# Designing a nanobody against a DUF4160 domain-containing protein

The target, a DUF4160 domain-containing protein from Bacillales: MPKISEFGGISIYLYYNDHDPPHFHVIYSELRTRIEIMTGEYLREDKPLPRTKEKDVIMWLDIHKGDMIKAWYECRCKEAPRKIPPLY

The starting nanobody, numbered sequentially rather than by an antibody scheme: QVQLVESGGGLVQAGGSLRLSCAASGYTSNTLYNGWFRQAPGKEREGVAAMRPDGRTPLYADSVKGRFTISRDKGKNTVYLQMDSLKPEDTATYYCAARLRISRYGYYRQWGQGTQVTVSS

Co-folded model of the target and the binder:
Amino acid sequence: MPKISEFGGISIYLYYNDHDPPHFHVIYSELRTRIEIMTGEYLREDKPLPRTKEKDVIMWLDIHKGDMIKAWYECRCKEAPRKIPPLY
Amino acid sequence: QVQLVESGGGLVQAGGSLRLSCAASGYTSNTLYNGWFRQAPGKEREGVAAMRPDGRTPLYADSVKGRFTISRDKGKNTVYLQMDSLKPEDTATYYCAARLRISRYGYYRQWGQGTQVTVSS
Repeated sequence: MPKISEFGGISIYLYYNDHDPPHFHVIYSELRTRIEIMTGEYLREDKPLPRTKEKDVIMWLDIHKGDMIKAWYECRCKEAPRKIPPLY
Repeated sequence: QVQLVESGGGLVQAGGSLRLSCAASGYTSNTLYNGWFRQAPGKEREGVAAMRPDGRTPLYADSVKGRFTISRDKGKNTVYLQMDSLKPEDTATYYCAARLRISRYGYYRQWGQGTQVTVSS
């Protein structure tokens, strides 16, 4: 499971053979959750991040969405996905 | 409800500068970020720049880093995009955006009407 980025105690991961729709995994402390790339919405019934961390992830995602989608498809093709610059 | 009104678009020669303004009005307590997006004909709308509501942590698309600067007016709900060293590929309709959390219904992105920026070669 490649790490795509990290910032503020947040780790962003993709899986090599994950299911649609395109989504990514967020680890913050013991919290593990999933966010759909195109919408920024949590996958059904996943727990939300703390509000301040959620704001950071969604802002980061909306600016880097194109690269996130490309990284997701790279994982689907079993290629090493690109890394994405951290928010800070 | 947030209402967003862009201004400052226009025609400029390559290498020139423009400053876009976005006046925001209404309830903003649930705002995740303020930002700018753009859409060229035949392309999908793409993120250009964003910042936290307090004006900290500006973030830029790679294609505009070093040329564009996002900022806000302290105490006025106005967000700016300073665009320098403009290129013809920057030609697009520019949209001010605010993204808001609506706890029951997820996220909501409010758009302005857009302002046209045209960069001639």

All structures and changes in binding described here were predicted by computer, with none measured in the laboratory.

## The CDR3 and CDR2 loops

Round 1 made the change Y107->E in the binder's CDR3, where the tyrosine lay against target G40 and E54 and hydrogen-bonded to E54. Predicted affinity fell sharply, and the model could no longer place the binder reliably. Glutamate probably suffered both from losing the ring's surface and from bringing negative charge near an acidic residue.

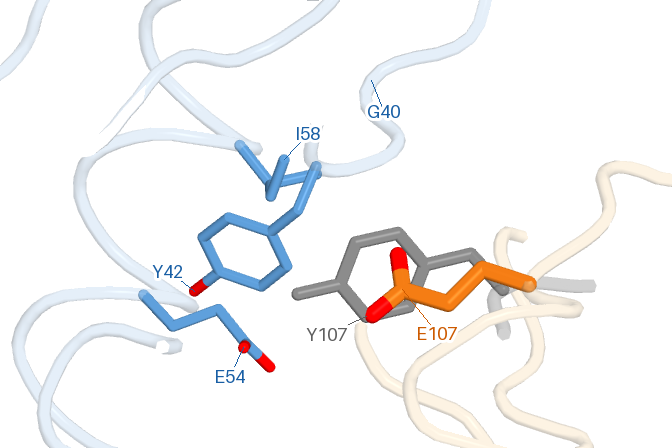
Y107->E beside target G40, Y42, E54 and I58, with the old side chain gray, the new one orange and target residues blue. Only one of the repeated predictions is pictured each time, with dashes for its possible hydrogen bonds; the text goes by what most predictions agree on, which may be fewer bonds.

Round 2 tried P53->L in CDR2, at a proline with no consistent target contact. The variant scored above the starting design and became the running best. Leucine made no lasting contact either, so the contacts did not explain the gain; releasing proline's backbone constraint may have helped the loop settle.

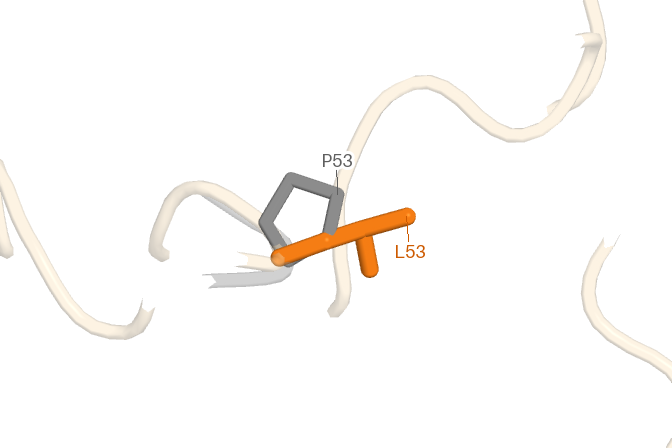
P53->L, with no target residue near enough to draw.

In round 3, R101->W replaced a CDR3 arginine that formed a salt bridge with target E54, close to the like charge of target R51. The predicted effect was strongly negative, and no dependable binding mode emerged. The salt bridge apparently mattered more than any repulsion, although tryptophan's bulk may also have hurt.

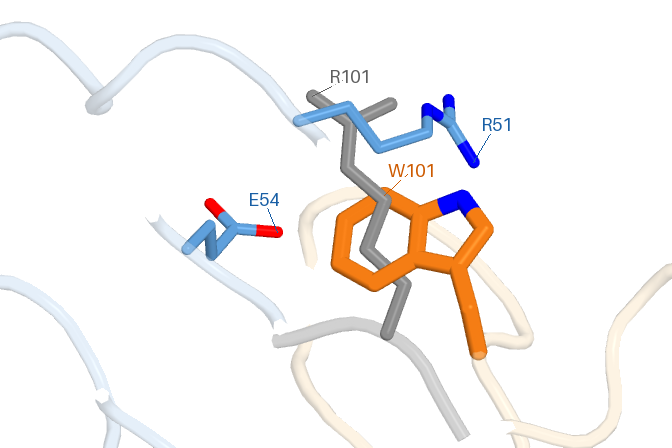
R101->W near target R51 and E54.

Round 4 tested R99->Q, also in CDR3. This arginine touched three target residues, hydrogen-bonding to the T39 backbone, resting on I58 and pairing with the charge of D62. The variant scored far below the running best, with its placement uncertain. Glutamine can donate hydrogen bonds, but it is shorter and neutral, and probably could not link T39 to D62.

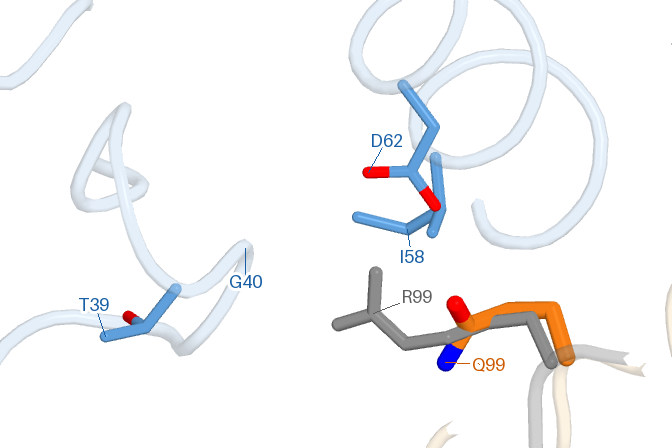
R99->Q, overlaid on the earlier design's pose, with target T39, G40, I58 and D62.

Round 5 returned to the binder's partner for target E54 with R101->H. Predicted affinity dropped steeply, again without a reliable pose. Histidine is much smaller than tryptophan and mostly uncharged at neutral pH, so the two results together pointed to a need for arginine's reach and charge.

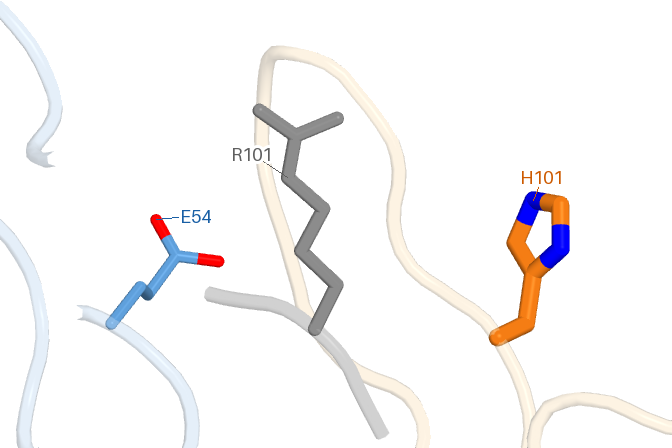
R101->H, overlaid on the earlier design's pose, with target E54.

Round 6 introduced Y107->M. In the running best, this binder tyrosine was modelled against target T39 and E41. The predicted effect was positive, and the change was carried forward. Methionine contacted target E41 and I58, and its backbone hydrogen-bonded to E41. Elsewhere, binder R52 gained contact with target M59, and binder R101 no longer sat close to target R51. A flexible, nonpolar chain plausibly fitted better between the target's loop and helix.

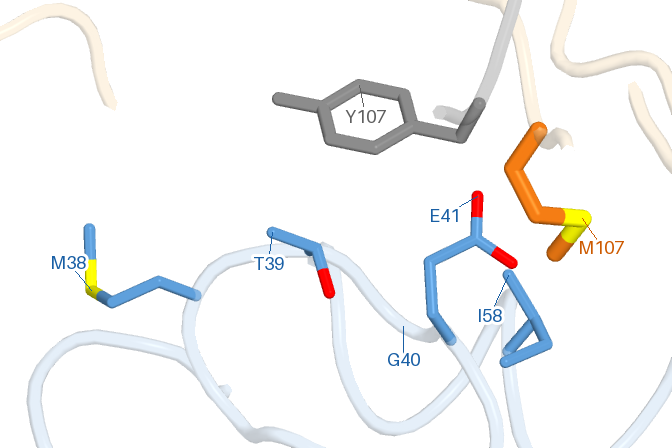
Y107->M among target M38, T39, G40, E41 and I58.

## CDR1 and position 107

Round 7 made S29->P in CDR1, where the binder's backbone hydrogen-bonded to target R51. The variant scored below the running best. The bond survived, so the contacts left the loss unexplained, though proline may have strained the loop.

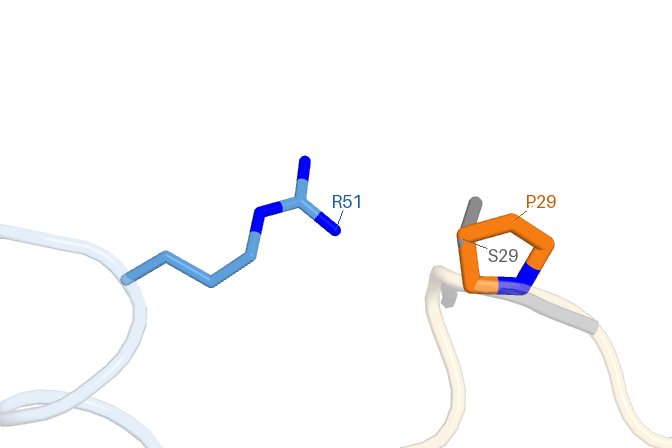
S29->P beside target R51.

In round 8, Y33->A removed a CDR1 ring that lay across target I58, M59 and D62 and hydrogen-bonded to D62. Predicted affinity fell a long way, and the modelled complex became unreliable. Alanine could supply neither the broad nonpolar surface nor the hydroxyl, and this one change could not separate their contributions.

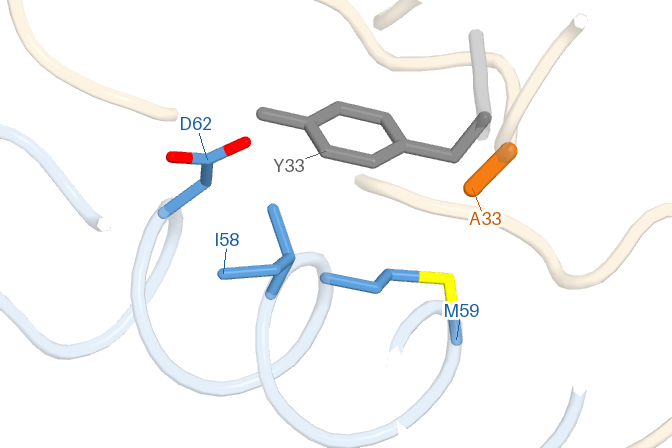
Y33->A opposite target I58, M59 and D62.

Round 9 tried M107->I, replacing the binder methionine that touched target E41 and I58. The effect on predicted binding was strongly negative. Isoleucine kept the I58 contact but lost E41, including the backbone hydrogen bond. Hydrophobicity alone seemed insufficient: a side chain that branches next to the backbone may fit this space poorly.

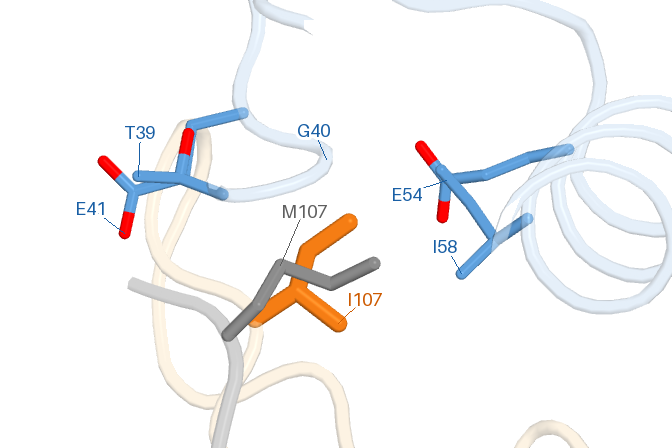
M107->I with target T39, G40, E41, E54 and I58.

Round 10 placed S29->D at the binder position whose backbone bonded to target R51. Predicted affinity was essentially unchanged, and serine stayed. Aspartate lost that bond and only grazed target R51 and K55, so its charge apparently found no firm partner.

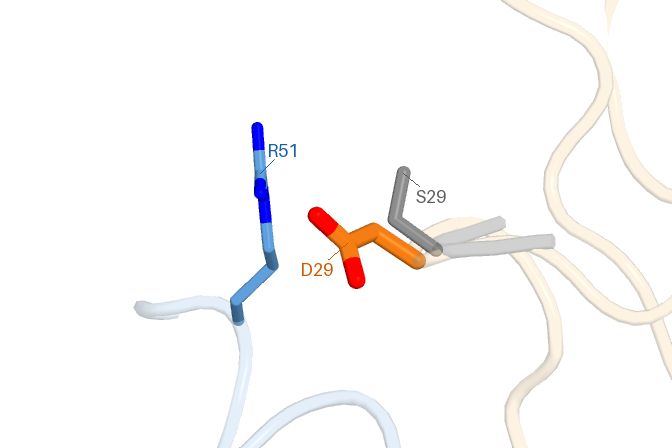
S29->D near target R51.

## The middle of CDR3 and position 29

Round 11 added a side chain with G106->H, where the binder's glycine had just brushed target E41. The variant scored about level with the running best and was not kept. Histidine hydrogen-bonded to E41, and binder R101 gained contact with target Y42. The new bond may merely have replaced bonds to water.

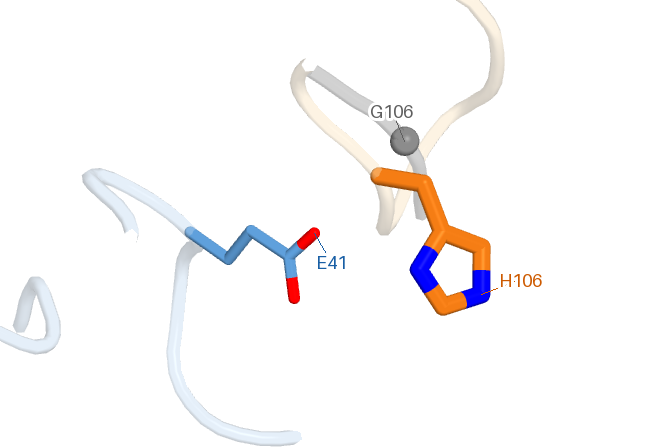
G106->H beside target E41.

In round 12, M107->F put a ring in place of the binder methionine that met target E41 and I58. The predicted effect was neutral, so methionine remained. Phenylalanine lost the E41 bond but contacted target G40, Y42, E54 and I58. Binder R104 reached target P48 and binder Y105 formed a backbone hydrogen bond with target Y42, while binder R101 again lay near target R51. These gains and losses may have cancelled, suggesting that more than one nonpolar shape could serve here.

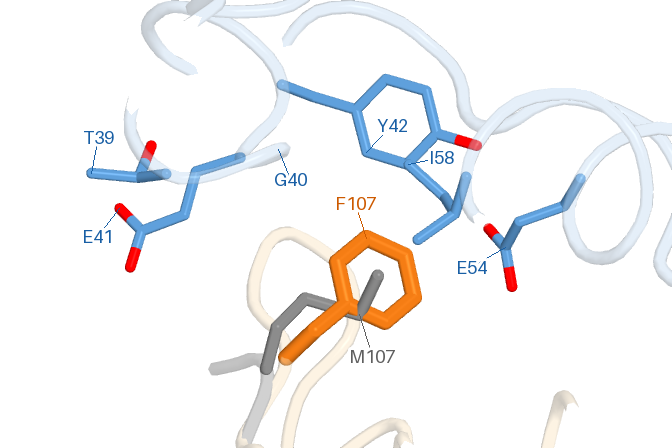
M107->F among target T39, G40, E41, Y42, E54 and I58.

Round 13 tested S29->L, again at the binder's backbone link to target R51. Predicted affinity fell. Leucine made only marginal contact with R51, although binder R101 picked up target Y42. The hydrogen bond could not account for this series, since proline had kept it and aspartate had lost it. A preference for small polar residues near the target's basic side chains fitted all three results.

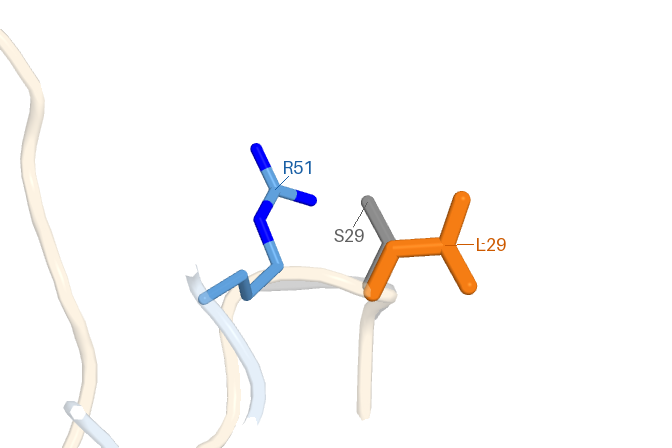
S29->L near target R51.

Round 14 made R104->H, at a CDR3 arginine that scarcely reached target E45. The variant scored much like the running best and was set aside. Histidine had no persistent target contact, while binder R101 lay more closely against target E54. Position 104 was probably too peripheral for its charge to matter.

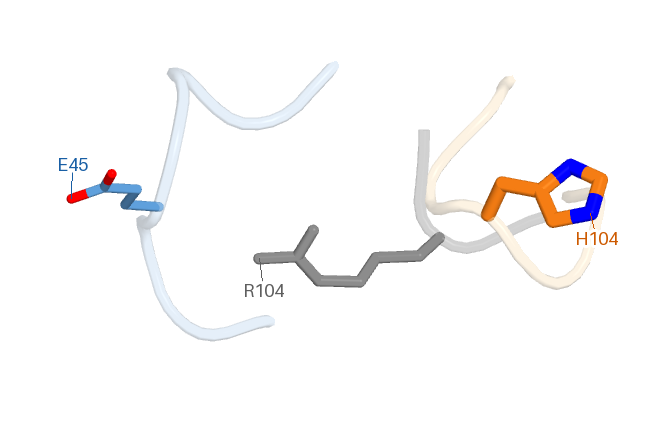
R104->H near target E45.

## The arginines facing target D62

Round 15 applied R99->S to the binder arginine spanning target T39, I58 and D62. The result scored far below the running best. Serine retained only a faint contact with D62, and binder M107 lost its backbone bond to target E41. As with glutamine, a shorter neutral residue seemed unable to hold CDR3 against both loop and helix.

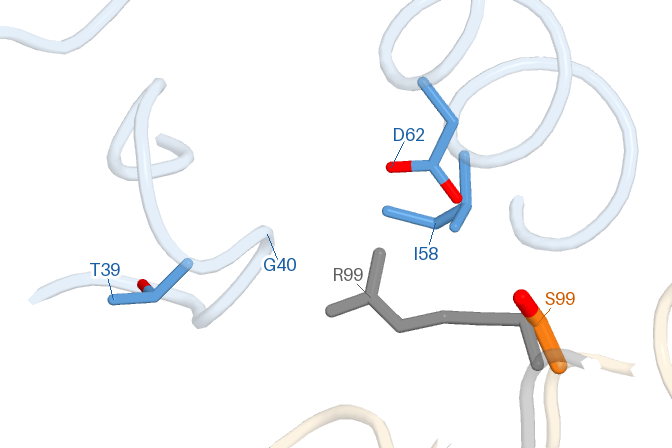
R99->S with target T39, G40, I58 and D62.

Round 16 tried R109->M in CDR3. This arginine also formed a salt bridge with target D62, while sitting near the positive charge of target K65. Predicted affinity rose, and the change was kept. Methionine made only light contact with D62; binder R101 settled against target E54, and binder S29 lost its bond to target R51. With binder R99 and Y33 already engaging D62, a second salt bridge may have been worth less than relief from repulsion by K65.

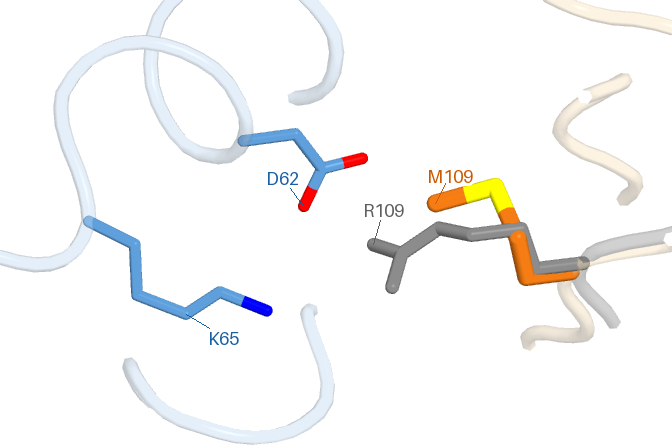
R109->M near target D62 and K65.

## The resulting complex

The best design carried P53->L, Y107->M and R109->M. It scored far above the starting nanobody, and its interface was predicted with confidence.

Its sequence: QVQLVESGGGLVQAGGSLRLSCAASGYTSNTLYNGWFRQAPGKEREGVAAMRLDGRTPLYADSVKGRFTISRDKGKNTVYLQMDSLKPEDTATYYCAARLRISRYGMYMQWGQGTQVTVSS

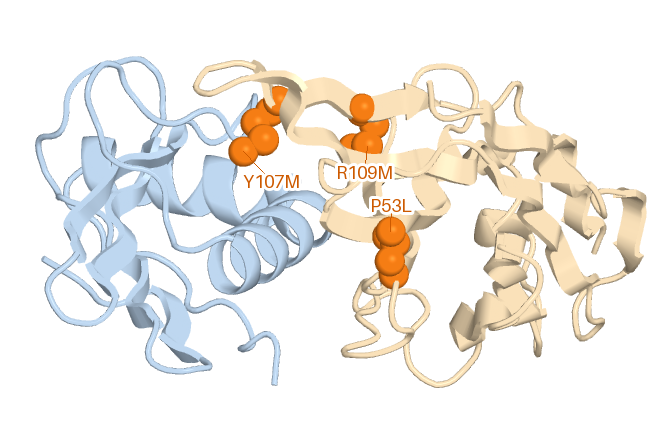
The final complex, with the target pale blue, the binder pale orange and the changed side chains as orange spheres.

## What the target asks of a binder

The predictions favored a binder that covered the nonpolar face of the target helix around I58, M59 and I63 and paired with its acidic residues. Binder Y33 provided a ring and a hydrogen bond to target D62, R99 linked that aspartate to the target's T39 backbone, and R101 paired with target E54. Every replacement tried at these three positions was heavily penalized. Binder L32, A50, T57 and L59 extended the packing, and R52 formed a salt bridge with target D56, though none of these was varied.

At binder position 107, the predictions favored methionine or phenylalanine between the target's G40 loop and I58, and strongly disfavored glutamate and isoleucine. They preferred methionine to arginine at 109, near target K65, and leucine to proline at 53, for reasons the contacts did not reveal. Position 29 did best with a small polar residue, while histidine at 104 or 106 made little difference. Overall, the predictions favored keeping the long, charged side chains at 99 and 101 and avoiding a second positive charge beside target K65.